The starting design was an 87-residue helical minibinder modelled against the phosphocarrier protein HPr from Planctomycetota. All structures and outcomes described here came from computation, and none was measured in an experiment.

Target sequence: MNQQPSSSCEVVVMLENGLHLSPAAQIVKTAQAYRSTLVIQKGDRKIDGKSMLDLMTLAAEHGAKLRLETTGEDAEAALQAVSALFARNFDHDAAAGKPAG

Starting binder sequence: SPEDEEELSRLFEELARAVDAGDEPADVRVFRRIVRLIRRIRRRGGPEAAERIAREVFRRHRGDLRALSDDSVDQLVEAFLKVAAEQ

Predicted complex (target, then binder):
């Protein structure tokens, strides 16, 4: 029984400056709460979504279409958590972006 | 050099403030400036010295990046070093 559950979805980067430092950190922090792996794909490039290094070098600019794929026992929960960041645009609204850290 | 360490420290502080404030353009600009400084340190003292200096400065400032976990700060330092080595 070596197969692991996986889940995937597509998201779009709506941040004007792309997946810069702060949104990349949010992705890593959120993904690290789960046991599942996270692979982020932009075009033909696949990177480790738990790696700050990979995220900072992905160059996911505004409008970039990304495929998120999680694999592991909590893959669906991990996917829902990470995709929710994109759905709320990483809390980019200035009023909501820094409530308490 | 002591001057390079001080400049890198100032840039890291600027990065921390930009991240804390949600200043997206500044995050990108400061990242690029840090890479350029690390490349200069590599040219002057070699890659091992640059790595040591960068890790030391970033370790001193890791608490300033309150939005990042300790692991994310460590990964950020790795990103700077990797990009600087690639030219």

The binder rested on the target through its first, second and fourth helices and one loop. From helix 1, L15 and V19 lay against target L21. From helix 2, E24 formed hydrogen bonds with target N17, H20 and H92, D27 hydrogen-bonded to target H20, V28 touched the same histidine, and F31 met target M56. The loop residue L68 sat on target A25. Along helix 4, Q75 contacted target M52, L76 target L21, A79 target L53 and M56, and K82 target L53.

Each replacement below was made in the binder and compared with the working design, meaning the highest-ranked sequence up to that point.

## Design 1: P25L

P25L ranked about level with the starting design. The proline, in helix 2, had no stable contact with the target, and leucine only grazed target N17. So marginal a touch probably buried too little surface to matter, and proline stayed.

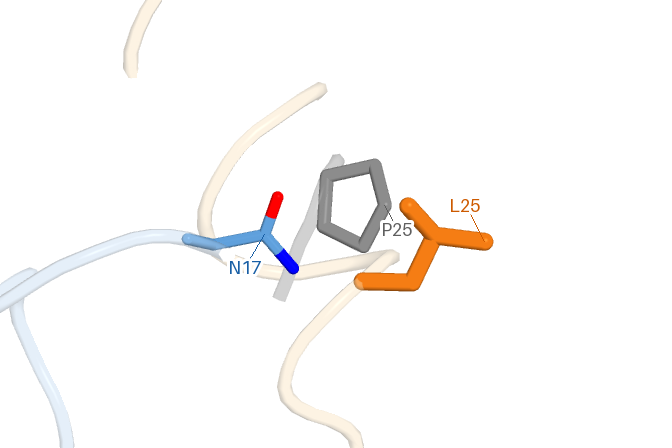
P25L near target N17, with the old side chain in gray, the new one in orange and the target's residues in blue. Throughout, dashed lines are the polar contacts of just the one model drawn; the description keeps to bonds found in a majority of the models.

## Design 2: D20E

Predicted affinity was essentially unchanged by D20E. Glutamate kept the negative charge and added a methylene group, but neither acid engaged the target consistently from this position in helix 1. Elsewhere, binder E24 stopped packing against target H92, at no evident cost. The replacement was not kept.

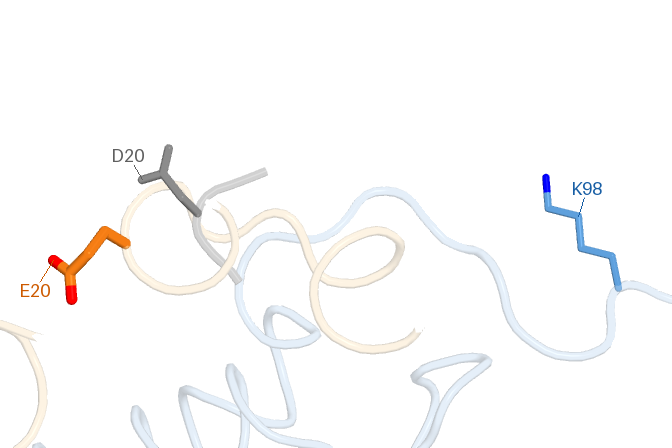
D20E shown with target K98.

## Design 3: A21L

A21L was expected neither to help nor to hurt. Like the alanine it replaced in helix 1, the leucine found no lasting partner on the target, so its extra hydrophobic surface went unused at the interface. Binder D27 gained some packing against target H20, but the working design remained as it was.

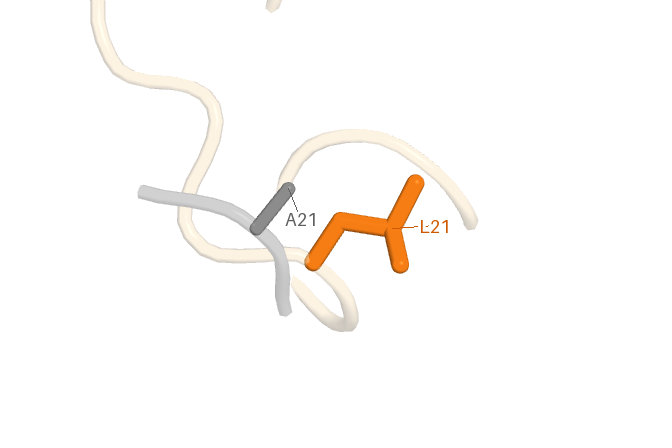
A21L, with no target residue near enough to be drawn.

## Design 4: D71S

With D71S, the binder was predicted to bind about as well as before. The aspartate in helix 4 had made no regular contact, while the smaller, neutral serine just brushed target Q32. Binder E24 again lost its packing on target H92. The charge at position 71 appeared to matter little, and D71 was retained.

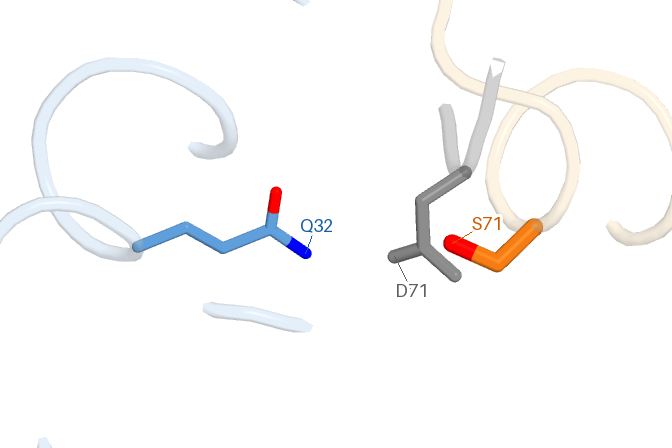
D71S beside target Q32.

## Design 5: R66K

R66K made no appreciable difference to the ranking. It exchanged one long, positively charged side chain for another in the loop before helix 4, and neither held a contact with the target. Arginine was left in place.

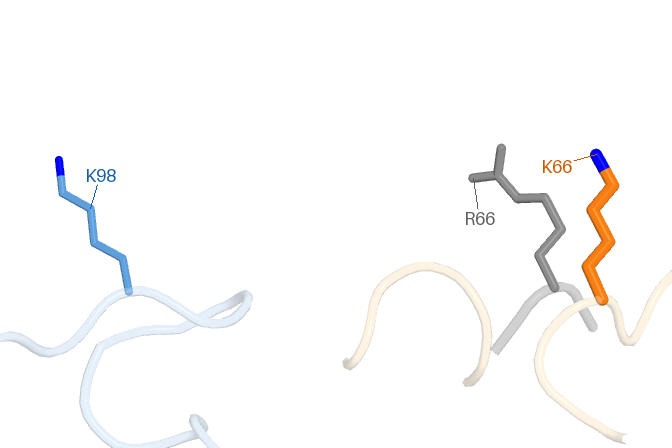
R66K shown with target K98.

## Design 6: K82F

K82F also ranked about the same as the working design. The lysine in helix 4 had rested against target L53, a hydrophobic neighbor that might seem suited to an aromatic ring. The variant could not be placed on the target reliably, however, so what the phenylalanine touched remained unknown. It was not adopted.

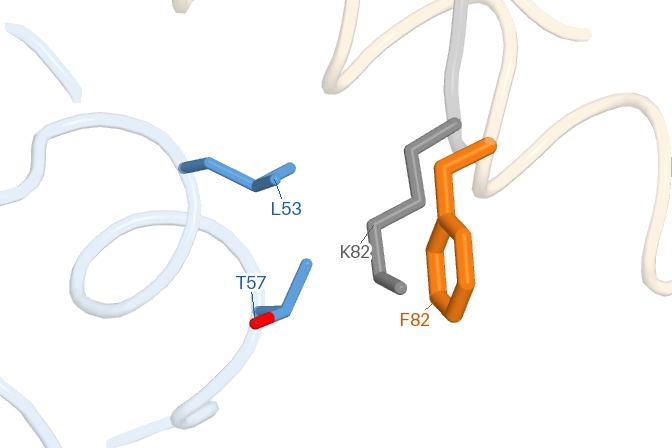
K82F with target L53 and T57.

## Design 7: L15A

Predicted affinity decreased with L15A. The leucine had reached from helix 1 to target L21, making a contact between two branched hydrocarbon side chains. The variant's binding arrangement was uncertain, but alanine's single methyl group was probably too short to cover the same surface. L15 stayed.

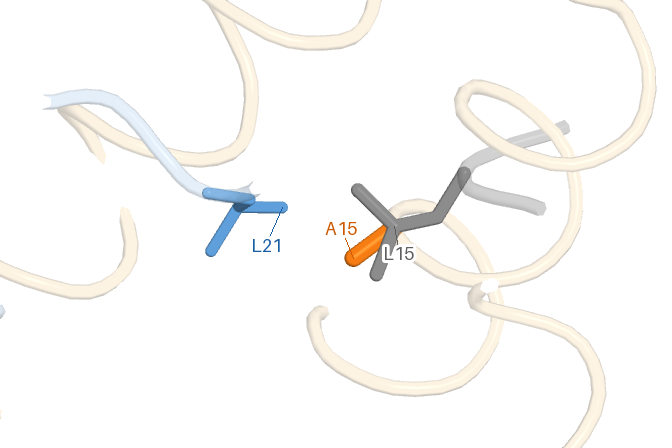
L15A next to target L21.

## Design 8: V28Q

V28Q left predicted binding about where it had been. Valine in helix 2 had packed against target H20, whereas the longer, polar glutamine lay against target N17. One contact with this target loop seemed to substitute for another, and valine was kept.

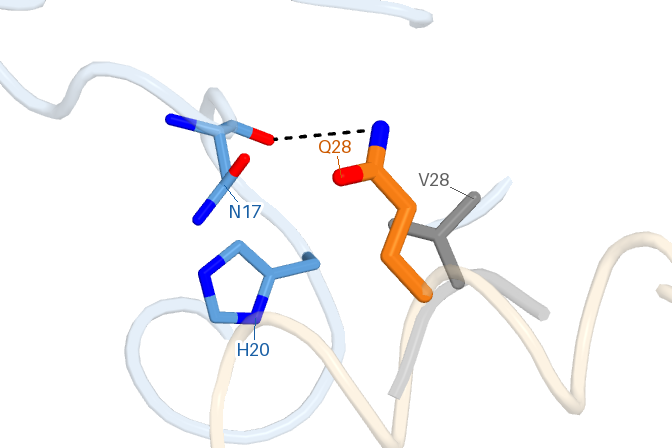
V28Q with target N17 and H20.

## Design 9: D27E

The D27E variant was predicted to bind more tightly. Aspartate in helix 2 had hydrogen-bonded to target H20. Glutamate, longer by one methylene, packed against target L21 and S22 and formed hydrogen bonds to both the side chain and the backbone of S22.

These target residues lie at the start of a helix, where exposed backbone NH groups and a serine hydroxyl make a favorable site for a carboxylate. The extra length probably brought the charge within reach of them. Although binder E24 lost its packing on target H92, D27E was carried into the working design.

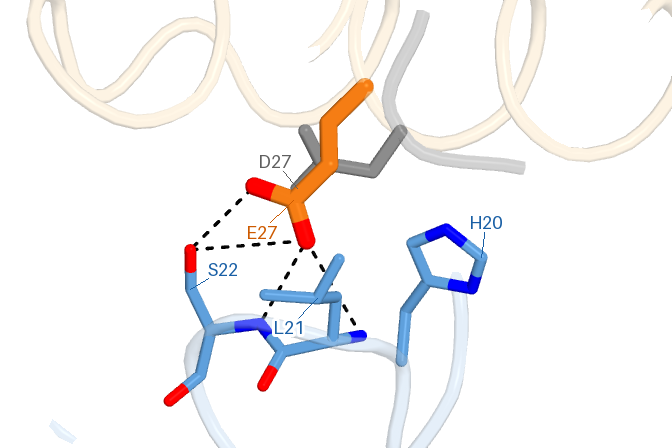
D27E with target H20, L21 and S22.

## Design 10: E78P

E78P was expected to hurt binding. The glutamate in helix 4 had packed against target L53, which proline scarcely reached. Proline also lacks the backbone NH needed for regular helical hydrogen bonding, so it may have disturbed a helix that carried much of the interface. The two effects could not be separated, and E78 was retained.

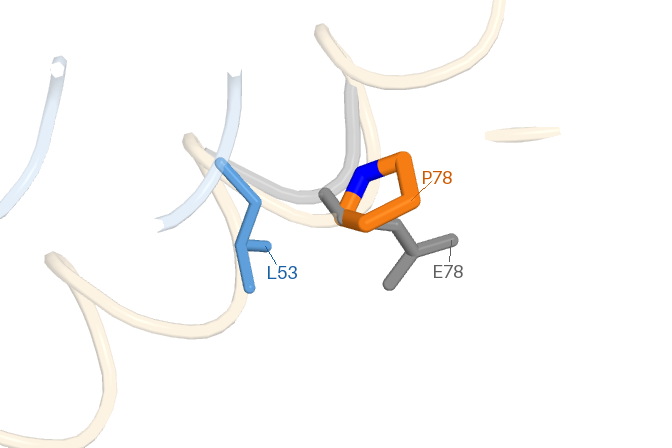
E78P beside target L53.

## Design 11: E24P

E24P ranked lower than the working design, in which this helix 2 glutamate lay against target N17. Proline packed against target H20 and H92 instead, so the position stayed in contact. Its ring, however, could not offer the hydrogen bonds that glutamate had made in the starting model. That loss, or the stiffer backbone, may explain the result. Glutamate stayed.

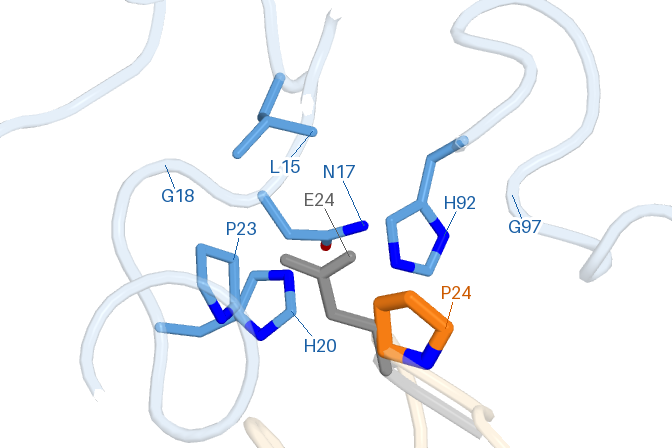
E24P among target residues including N17, H20 and H92.

## Design 12: A67I

Predicted affinity increased with A67I. The loop alanine had made no persistent contact, but isoleucine reached target A25, and the neighboring binder L68 gained a contact with target M52. A small target side chain such as alanine leaves room for a bulky partner, and isoleucine probably filled that room with hydrophobic surface. A67I joined D27E in the working design.

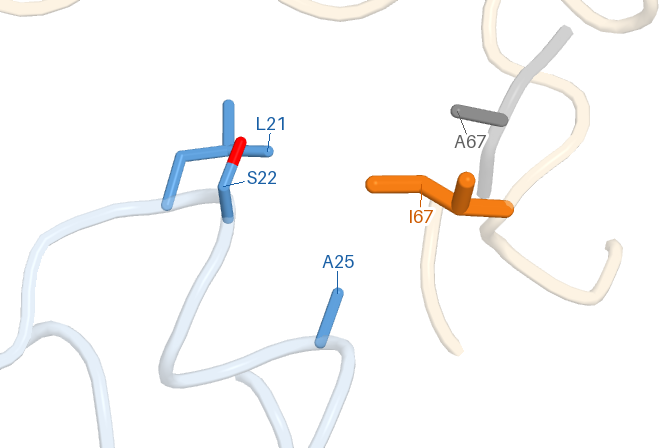
A67I with target L21, S22 and A25.

## Design 13: L68D

The L68D variant was predicted to bind far more weakly. The loop leucine had packed against target A25 and M52, while aspartate held on to neither, and the binder shifted on the target. Binder L15 lost target L21, and binder E27 lost its packing on target S22 and its hydrogen bond to that residue's backbone.

Burying a carboxylate against nonpolar side chains is costly, because nothing replaces the water it gives up. That mismatch probably drove the shift and spread the damage beyond the loop. The replacement was discarded.

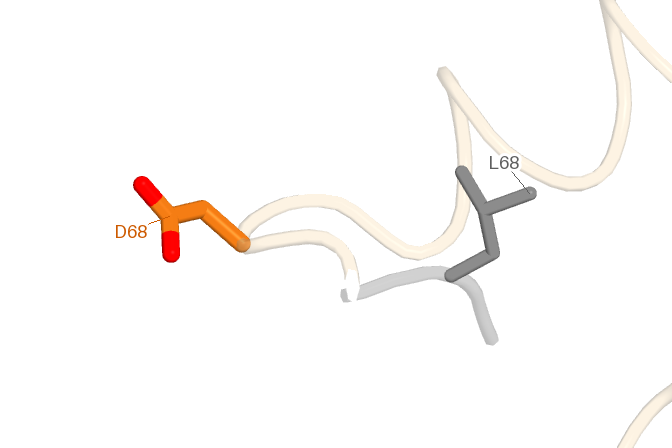
L68D with the old binder laid onto the new pose, and no target residue close enough to be drawn.

## Design 14: L68M

L68M ranked lower as well, though the drop was smaller than with aspartate. Methionine preserved the contact with target M52 but lost the one with target A25. Hydrophobic character alone therefore seemed insufficient: branched leucine could span both partners, which the unbranched, more flexible methionine did not. L68 remained.

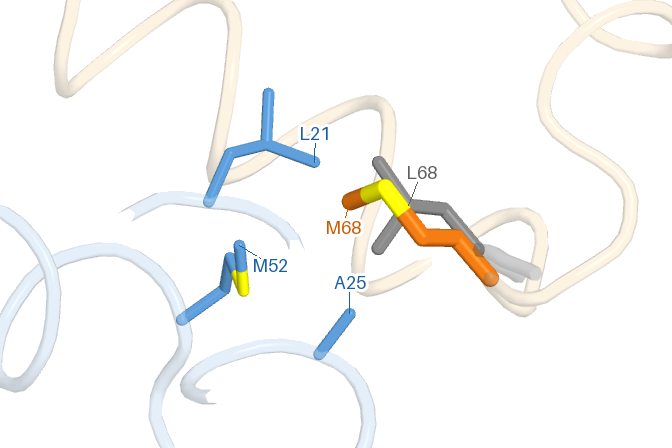
L68M with target L21, A25 and M52.

## Design 15: E27Y

Predicted affinity decreased sharply with E27Y. In the working design, the glutamate packed against target H20, L21 and S22 and hydrogen-bonded to the S22 side chain and the backbone of L21 and S22. No dependable model of the tyrosine complex emerged. A large, neutral ring was probably a poor match for a site arranged around a carboxylate, and E27 was kept.

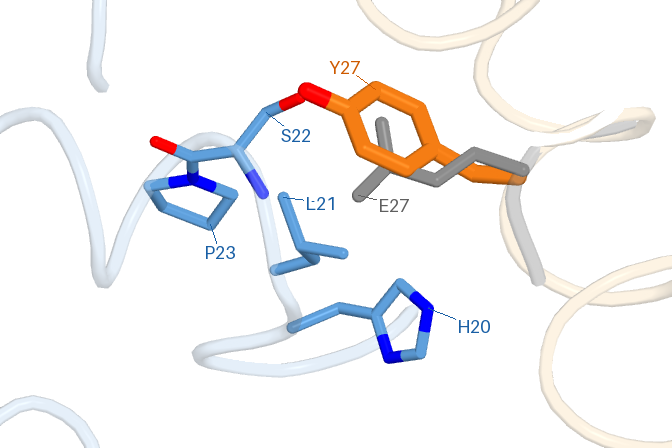
E27Y laid onto the earlier design's pose, with target H20, L21, S22 and P23.

## Design 16: E27Q

E27Q, too, was predicted to bind much worse, and its position on the target was likewise unresolved. Glutamine is nearly the same size as glutamate, so bulk could hardly be responsible. It removes the charge and turns an accepting oxygen into a donating NH2 group, which would suit the target's backbone NH groups poorly. Together with the aspartate and tyrosine results, this suggested that the site favored both negative charge and glutamate's reach. The working design was unchanged.

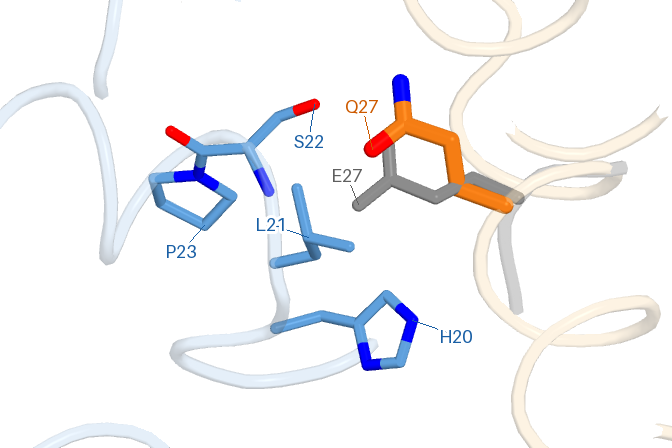
E27Q laid onto the earlier design's pose, with target H20, L21, S22 and P23.

## Design 17: Q75I

The Q75I variant ranked far lower. In the working design, this helix 4 glutamine packed against target S51, M52 and L53 and hydrogen-bonded to S51 and the backbone of M52 and L53. The variant gave no trustworthy arrangement to inspect. Despite the hydrophobic target side chains nearby, isoleucine would probably have left those polar groups without a partner. Q75 stayed.

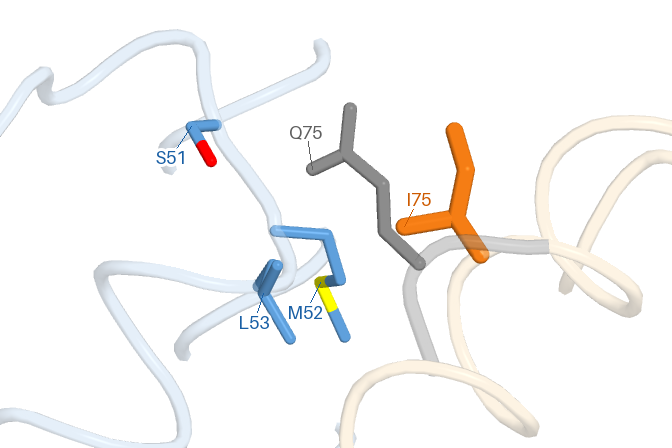
Q75I with target S51, M52 and L53.

## Design 18: V83L

V83L was expected to help binding. Valine in helix 4 had not engaged the target consistently, while the longer leucine packed against target T57, whose methyl group offers some nonpolar surface. Leucine also generally favors helices more than valine does, which may have contributed. Binder L76 lost a contact with target M56, but V83L was added to the working design.

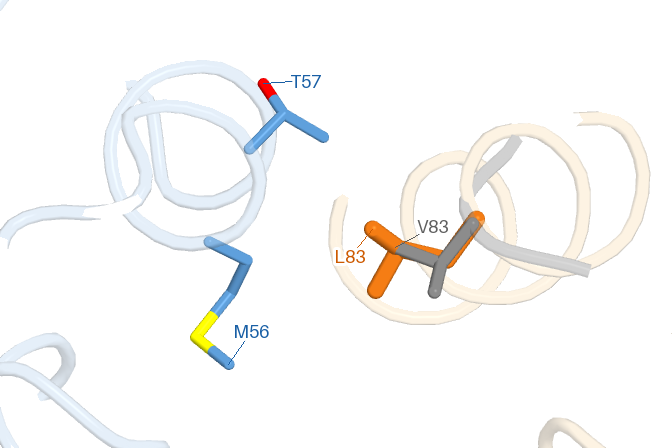
V83L with target M56 and T57.

## Design 19: Q75S

With Q75S, predicted affinity held about steady. Serine kept the hydrogen bonds to the backbone of target M52 and L53, along with the packing on M52. It gave up the contacts with target S51 and the packing on L53, and binder S72 no longer touched target M52. Set beside the isoleucine result, this implied that hydrogen bonding to the backbone mattered more here than side-chain size. Serine offered no clear gain, so glutamine was retained.

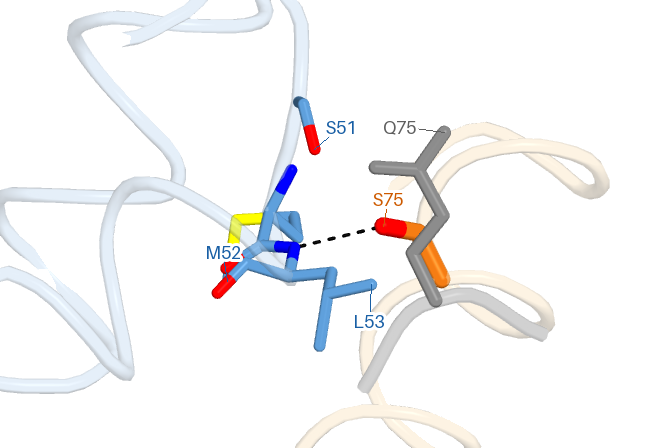
Q75S with target S51, M52 and L53.

## The final design

The best design overall was D27E/A67I/V83L. It ranked far higher than the starting design, and its interface was predicted with confidence.

Final binder sequence: SPEDEEELSRLFEELARAVDAGDEPAEVRVFRRIVRLIRRIRRRGGPEAAERIAREVFRRHRGDLRILSDDSVDQLVEAFLKLAAEQ

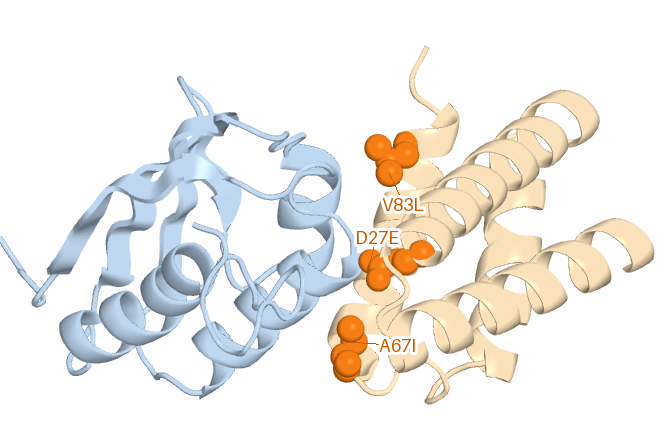
The whole final complex, with the target in pale blue, the binder in pale orange and the side chains that differ from the start as orange spheres.

## What the target favored

The predictions favored polar side chains at the starts of two target helices. Binder position 27 was best served by glutamate, which in the final model hydrogen-bonded to target H20, S22 and the backbone of L21 and S22. Binder position 75 called for a hydrogen-bonding partner, glutamine or serine, for the backbone of target M52 and L53. Binder E24 added hydrogen bonds to target N17, H20 and H92.

Around these sites, the predictions favored branched hydrophobic side chains long enough to reach their partners: binder L15 on target L21, I67 on target A25, L68 on target A25 and M52, and L83 on target T57. Binder F31, L76 and A79 also covered the patch formed by target L21, L53 and M56, though they were never varied.

The models disfavored neutral residues at binder position 27, isoleucine at 75, aspartate or even methionine at 68, alanine at 15, and proline at 24 or 78. The replacements tried at 20, 21, 25, 66 and 71, which made little or no contact with the target, brought no predicted benefit.